Biochemist: The target is the bacterial pilus assembly protein PilZ: MAEKRNINRYRKRLQLRFGENGPAHMAFTEDISESGLFIRTSRVYPPNTNLEIELLSIEDDELVNMKGVVMWAKAVPSALLRTAKKSGMGVKITNITSGEECYNKLLD

The starting antibody Fv, with heavy (HC) and light (LC) chains each numbered sequentially, is: VH: QVQLVQSGAEVKKPGASVKVSCKASGYTKSPYSIHWVRQAPGQGLEWMGWIIFQLGTTNYAQKFQGRVTMTRDTSISTAYMELSRLRSDDTAVYYCARAIIFPLSPTNAGFTYWGQGTLVTVSS VL: DIQMTQSPSSLSASVGDRVTITCRASQSIDEELNWYQQKPGKAPKLLIYAAFLLRSGVPSRFSGSGSGTDFTLTISSLQPEDFATYYCQQDYSDPTTFGQGTKVEIK

Here is the predicted structure of the unmutated complex.
């Protein structure tokens, strides 16, 4: 029988840069987990886009470098922004290239 | 924890030079910039420039081009700012401050650590 | 260069008051704005980065908001230790620039 794991999500707003061909765009996380990030941004990429990410832990004085893949994207056109809904992306972490210990500390 | 300790106060005559040091203690894995910011008595903060500590590359505010030199010695974790041809309006407290760099997008994070400041008085 | 204009230049307030300081950029800087607190004879201290993110150890009565050109620092209930000068700073582009400061004084 397959066993389902619960993935803990931590509400952490962290500064980051991200992009497909280098992490050129600034944004923020809404939450983080062992396996993923929710990135709040109007600059969304379609699902299956590979991203480069530089995540700042200002408290640890360290950048976490990672690669991810867009799992879902939600773009809210400006004509519909009269509600509080916000654009963003759910990103699965595919690799943490540096700063893995720092990232794990953020998962509290 | 990172701590920035600056050299002591200096009194200089117009036309002289001053070299202020900023020694970091504590370990940091990520690249960072050291910024120099001065504050004249009763005035606000004035940015002078930065040095990328790991690379030694610099960027100076236009106002200080030709008078300021920023250097570092990686073996003793120390940054330096030298200001030449001093004038009385260079009288200020000089701070060093540190920011983590996003290396592929050359903007800085906020200045998380500051030195205690170095008073430089220029009087004739 | 991007000019940062703070308002007001000074204010008087009592303990318990809500204090609001504004900062306006001469062009859009997205959310790349920091807030510092400085007490007399001391170095500035980073309170808020990226317009609204509190540094660890900063009391929750401090909050930041804004995007683009207009930014606000709010102290929801002023405490005795909050009487200081506050500076905004853009780090969107070189040269990084500071606002002229806002002195918060006891009434």
């Amino acid at each position: 029988m397959a066993e389902k794991r619960n993935i803990n999500r931590y509400r952490k707003r962290l500064q980051l840069r991200f992009g497909e061909n280098g992490p050129a765009h600034m944004a923020f996380t809404e939450d983080i987990s062992e396996s993923g990030l929710f990135i709040r941004t109007s600059r969304v990429y379609p699902p299956n886009t590979n991203l480069e990410i530089e995540l700042l832990s200002i408290e640890d004085d360290e950048l976490v470098n990672m690669k991810g893949v867009v799992m879902w994207a939600k773009a809210v056109p400006s004509a519909l922004l009269r509600t509080a809904k916000k654009s963003g992306m759910g990103v699965k972490i595919t690799n943490i290239t540096s700063g893995e210990e720092c990232y794990n500390k953020l998962l509290d | 924890q990172v701590q920035l300790v600056q050299s002591g106060a200096e009194v200089k005559k117009p036309g002289a030079s001053v070299k202020v040091s900023c020694k970091a203690s504590g370990y940091t894995k990520s690249p960072y910039s050291i910024h120099w910011v001065r504050q004249a008595p009763g005035q606000g903060l004035e940015w002078m420039g930065w040095i990328i500590f790991q690379l030694g590359t610099t960027n100076y505010a236009q106002k200080f081009q030709g008078r300021v030199t920023m250097t570092r010695d990686t073996s003793i974790s120390t940054a330096y700012m030298e200001l030449s041809r001093l004038r009385s309006d260079d009288t200020a407290v000089y701070y060093c401050a540190r920011a983590i760099i996003f290396p592929l997008s050359p903007t800085n994070a906020g200045f998380t650590y500051w030195g205690q400041g170095t008073l430089v008085t220029v009087s004739s | 260069d991007i000019q940062m204009t703070q308002s007001p230049s000074s204010l008087s307030a009592s303990v318990g008051d809500r204090v609001t300081i504004t900062c306006r950029a001469s062009q859009s800087i997205d959310e790349e704005l920091n807030w510092y607190q400085q007490k007399p004879g001391k170095a500035p201290k980073l309170l808020i980065y990226a317009a609204f993110l509190l540094r660890s150890g900063v009391p929750s009565r401090f909050s930041g908001s804004g995007s683009g050109t207009d930014f606000t620092l709010t102290i929801s209930s002023l405490q005795p230790e909050d009487f200081a000068t506050y500076y905004c700073q853009q780090d969107y582009s070189d040269p990084t620039t500071f606002g002229q400061g806002t002195k918060v004084e006891i009434k």

Structural biologist: Every structure and binding effect here is a computed prediction, not a measurement.

Biochemist: What does HC I100K do?

Structural biologist: It is predicted to impair binding severely. In CDR-H3, HC I100 rests against target L56, D61 and L63; with lysine, no reliable binding arrangement emerges. Burying a charge beside those leucines is probably costly.

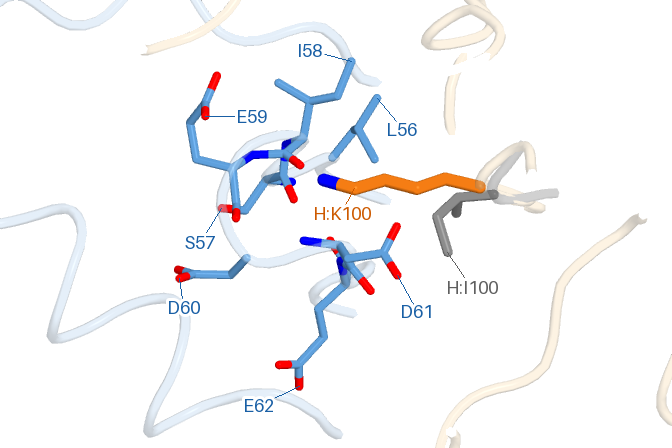
HC I100K overlaid on the earlier pose near target L56 and D61, with the old side chain gray, the new orange and target residues blue. Dashes in these pictures mark polar contacts in a single prediction; the discussion ignores those that don't recur across predictions.

Biochemist: And LC E31F with LC F52I?

Structural biologist: The modelled interface improves, making this mutant the template, the design that further mutations build on. Both positions keep touching target F28, while LC F31 in CDR-L1 adds target M26 and LC I52 in CDR-L2 adds target R13. Phenylalanine plausibly suits the nonpolar M26 and F28 better than glutamate, though either mutation could be responsible.

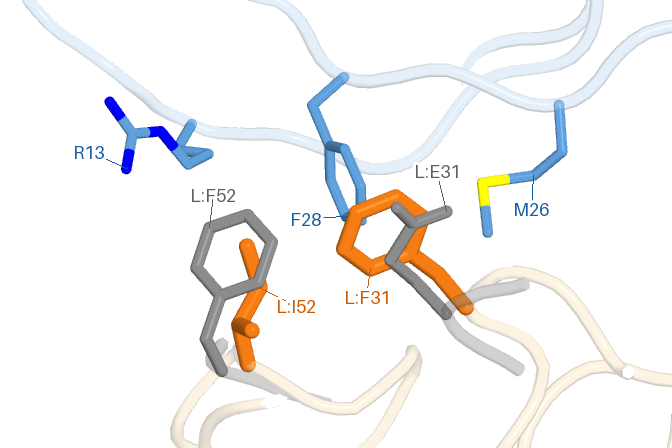
LC E31F and F52I with target R13, M26 and F28.

Biochemist: What about HC I101P?

Structural biologist: It is predicted to destabilize the complex. Either residue only grazes target L63, and HC K29 even gains a salt bridge to target E101, so contacts don't explain it. Proline may strain CDR-H3.

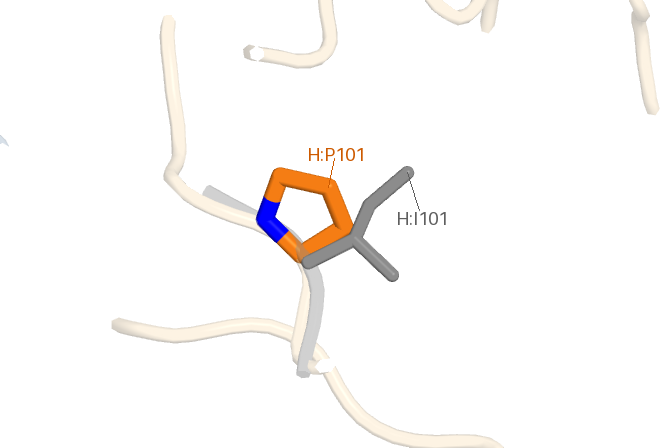
HC I101P, with no target residue close enough to draw.

Biochemist: How does HC F102D with HC Y113N fare?

Structural biologist: The modelled interface deteriorates drastically, leaving no trustworthy pose. In the template, HC F102 lies across target Q15, R17, E54, L56 and L63, and HC Y113 against target D61. Small polar replacements presumably cannot cover that surface.

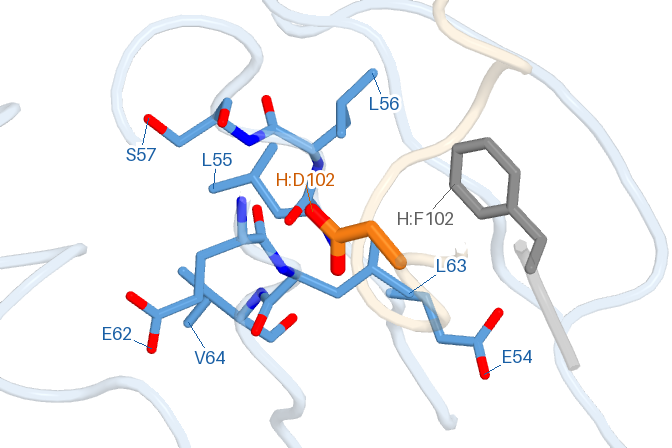
HC F102D overlaid on the earlier pose near target E54, L56 and L63.

Biochemist: And LC R55I?

Structural biologist: Predicted binding is essentially unchanged, so the template stays. This CDR-L2 position trades a marginal contact with target E59 for packing on target I58, and HC L104 picks up target E54, without net benefit.

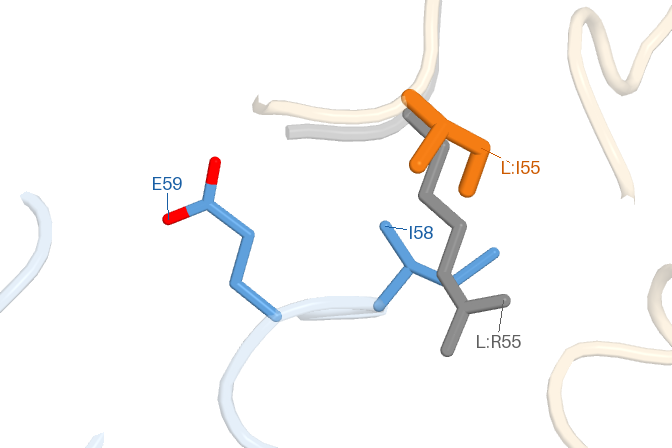
LC R55I with target I58 and E59.

Biochemist: What happens with HC P103A?

Structural biologist: It is predicted to improve binding and is kept. Proline only skims target E54 and L63, whereas alanine makes a backbone hydrogen bond to E54, and HC L104 reaches target A24. The likely reason is that alanine has the backbone NH that proline lacks.

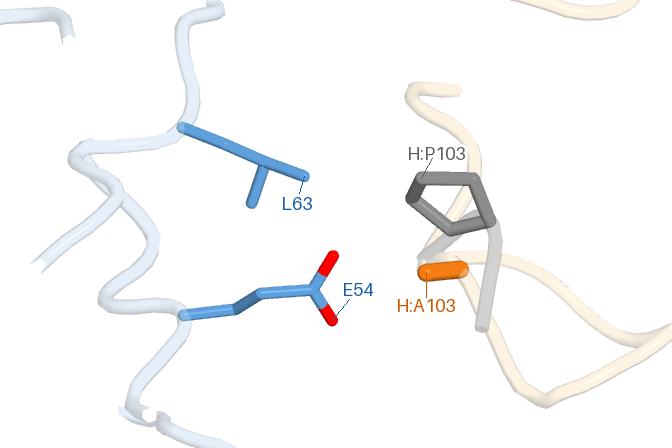
HC P103A with target E54 and L63.

Biochemist: And HC K29Y, in CDR-H1?

Structural biologist: This is predicted to stabilize the complex and joins the template. Lysine leans on target E62; tyrosine also reaches target G99 and C102, hydrogen-bonding to E62 through its backbone and to the backbone of target L63. HC S30 gains hydrogen bonds to E62 too. The ring seems to anchor the loop, outweighing lost CDR-H3 contacts with target L56 and I58.

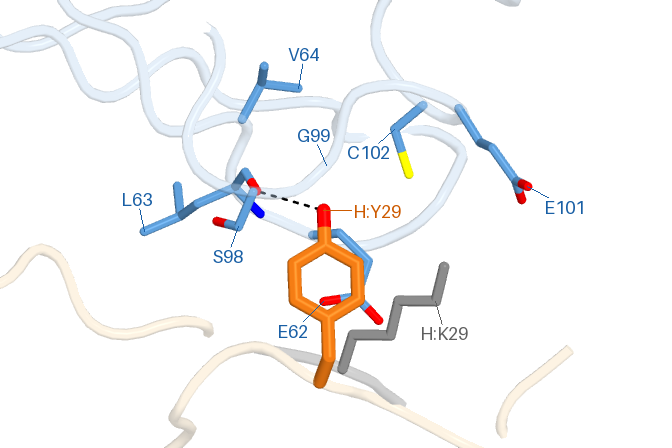
HC K29Y with target E62, L63, G99 and C102.

Biochemist: What about HC F102K with LC Y49W?

Structural biologist: They are predicted to impair binding severely, and no dependable pose remains. Lysine replaces the ring spanning target R17 to L63, while tryptophan may crowd the framework position where LC Y49 meets target L56 and I58. Their effects cannot be separated.

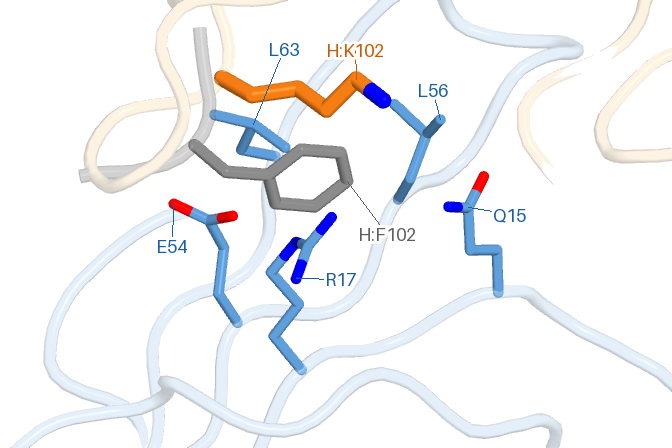
HC F102K with target Q15, R17, E54, L56 and L63.

Biochemist: And HC Y113S with LC L53F?

Structural biologist: The modelled interface deteriorates sharply. Serine hardly reaches target D61, where tyrosine packed. LC F53 keeps target R13 and F28 but loses L14 and Q15, perhaps fitting that strand less well than leucine. LC S56 also loses its hydrogen bond to target E59.

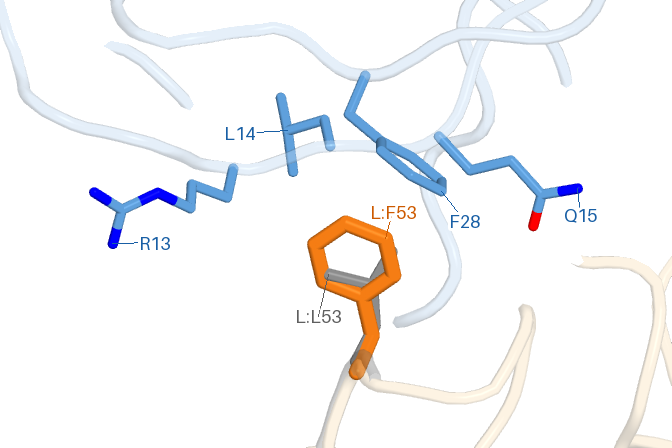
LC L53F with target R13, L14, Q15 and F28.

Biochemist: What do LC Y49D and LC A50P give?

Structural biologist: A large predicted destabilization of the complex. Aspartate gives up tyrosine's packing on target L56 and I58, while proline retains alanine's contacts with target Q15 and F28. Lost nonpolar cover is a plausible cause, and a new salt bridge from LC R55 to target D61 doesn't compensate.

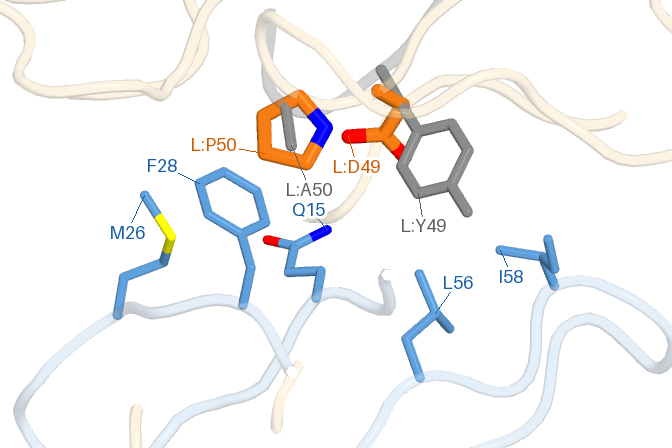
LC Y49D and A50P with target Q15, F28, L56 and I58.

Biochemist: And HC S30P?

Structural biologist: It is predicted to impair binding. Serine hydrogen-bonds to target E62 and the backbone of target L63; proline merely touches E62, and HC Y29 loses its hydrogen bonds too. With neither hydroxyl nor backbone NH, proline apparently unravels this network.

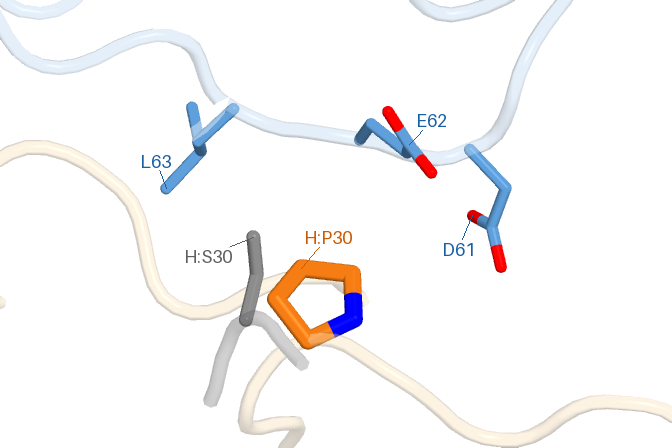
HC S30P with target D61, E62 and L63.

Biochemist: How about LC E32Y?

Structural biologist: The modelled interface deteriorates. In CDR-L1, glutamate forms a salt bridge with target R17. Tyrosine lies against R17 and target M26 instead, which seems a poor exchange for the charge pair.

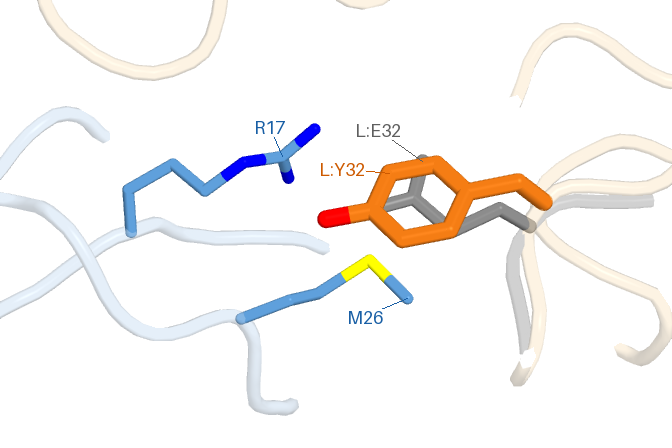
LC E32Y with target R17 and M26.

Biochemist: And LC Y49L with LC A50S?

Structural biologist: Together they are predicted to destabilize the complex. Serine gains a hydrogen bond to target Q15, but leucine loses target I58 and only brushes L56. Tyrosine's reach may matter, although the pairing leaves that uncertain.

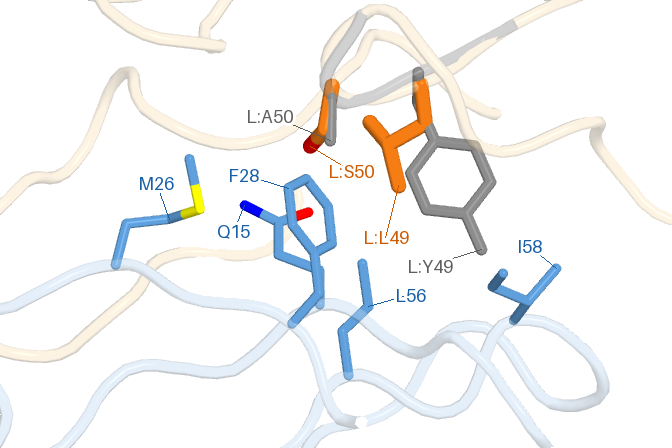
LC Y49L and A50S with target Q15, F28, L56 and I58.

Biochemist: What about HC I100V with HC G110P?

Structural biologist: They are predicted to improve binding, and both are carried forward. Valine keeps isoleucine's contacts with target D61 and L63. Proline lightly touches target L56 and I58, where glycine made no steady contact, and HC T112 regains I58. Proline might stiffen CDR-H3 usefully, but neither mutation is isolated.

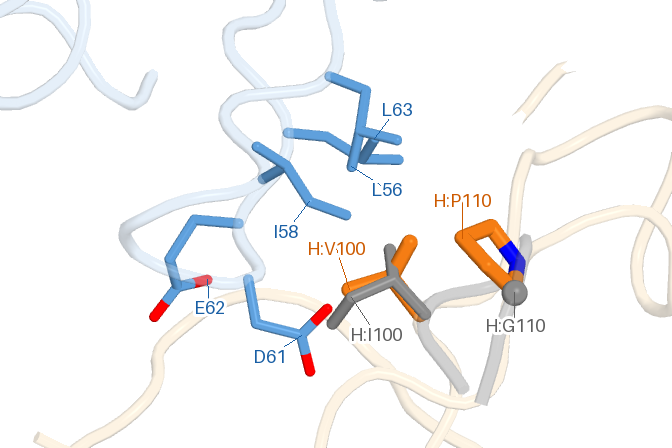
HC I100V and G110P with target L56, I58, D61 and L63.

Biochemist: And HC A99S and T107A together with LC S56G and D91S?

Structural biologist: The modelled interface improves, and all four enter the template. LC G56 makes a backbone hydrogen bond to target E59, which serine was only skimming, possibly helped by glycine's flexibility. HC A107 newly grazes target R17, while HC 99 and LC 91 have no steady target contact before or after. The credit can't be divided.

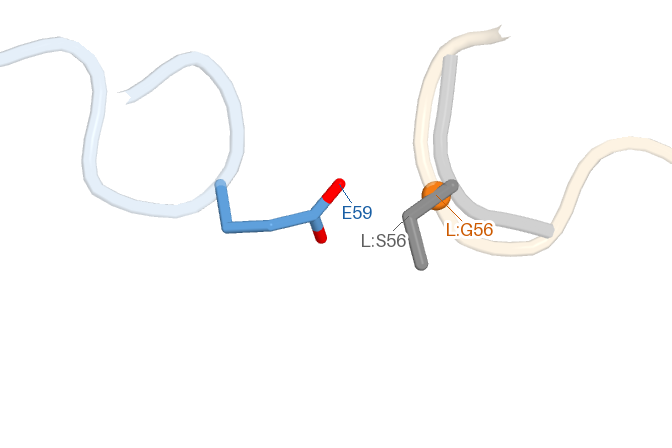
LC S56G with target E59.

Biochemist: What happens with HC F102E and HC S105W?

Structural biologist: They are predicted to impair binding greatly. Glutamate gains a salt bridge to target R17 and a hydrogen bond to target Q15, but sits near the like charge of target E54. Tryptophan loses serine's contact with R17. Repulsion and lost packing could both contribute.

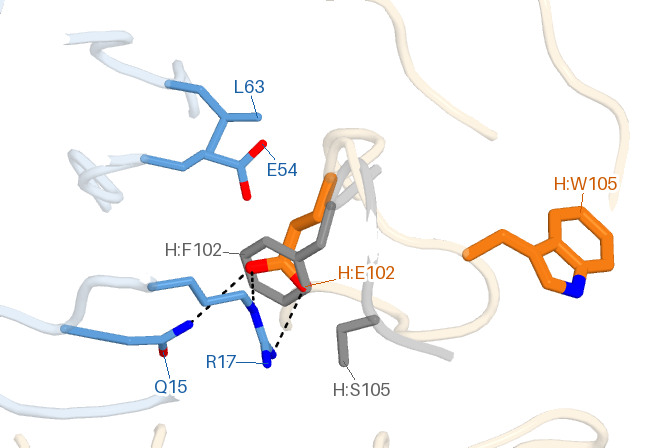
HC F102E and S105W with target Q15, R17, E54 and L63.

Biochemist: And LC E32W?

Structural biologist: It is predicted to destabilize the complex. Like tyrosine, tryptophan swaps the salt bridge for packing on target R17 and M26, again suggesting that the charge matters. HC L104 also slips off target G22, P23 and A24.

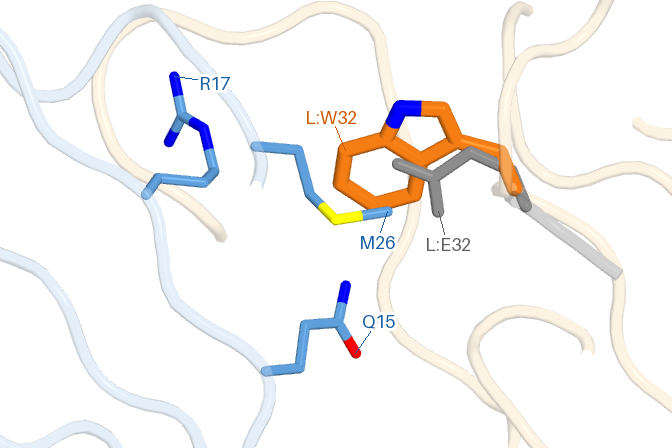
LC E32W with target Q15, R17 and M26.

Biochemist: Which design comes out best?

Structural biologist: The template carrying HC K29Y, A99S, I100V, P103A, T107A and G110P with LC E31F, F52I, S56G and D91S. Its interface is confidently modelled, and its predicted binding is far better than at the start.

Its sequence is: VH: QVQLVQSGAEVKKPGASVKVSCKASGYTYSPYSIHWVRQAPGQGLEWMGWIIFQLGTTNYAQKFQGRVTMTRDTSISTAYMELSRLRSDDTAVYYCARSVIFALSPANAPFTYWGQGTLVTVSS VL: DIQMTQSPSSLSASVGDRVTITCRASQSIDFELNWYQQKPGKAPKLLIYAAILLRGGVPSRFSGSGSGTDFTLTISSLQPEDFATYYCQQSYSDPTTFGQGTKVEIK

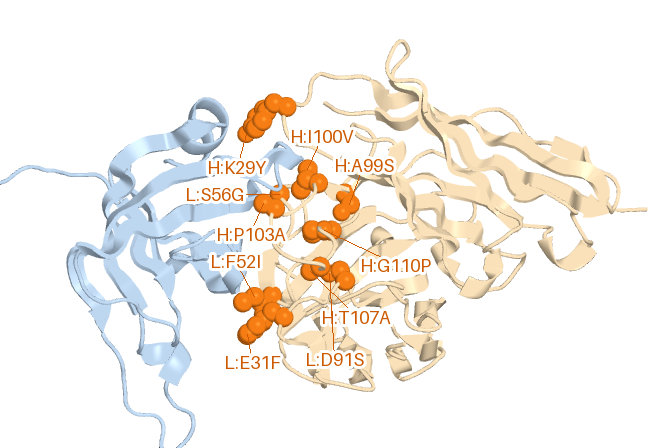
The final complex, with the target pale blue, the binder pale orange and side chains that differ from the start as orange spheres.

Biochemist: So what does this target want from a binder?

Structural biologist: The predictions favor nonpolar cover with well-placed polar partners. That means valine or isoleucine at HC 100 and phenylalanine at HC 102 around target L63, tyrosine at LC 49 over target L56 and I58, and hydrophobic residues at LC 31, 52 and 53 around target F28. Much of that evidence comes from combined mutations.

They also favor tyrosine at HC 29 and serine at HC 30 along target E62 and L63, a free backbone NH at HC 103 for target E54, and glutamate at LC 32 for target R17. HC R98 and Y113 hold target D61 in the final model.

They disfavor charges at HC 100 and 102, aromatics at LC 32, and proline at HC 30, 101 and 103, though proline is accommodated at HC 110.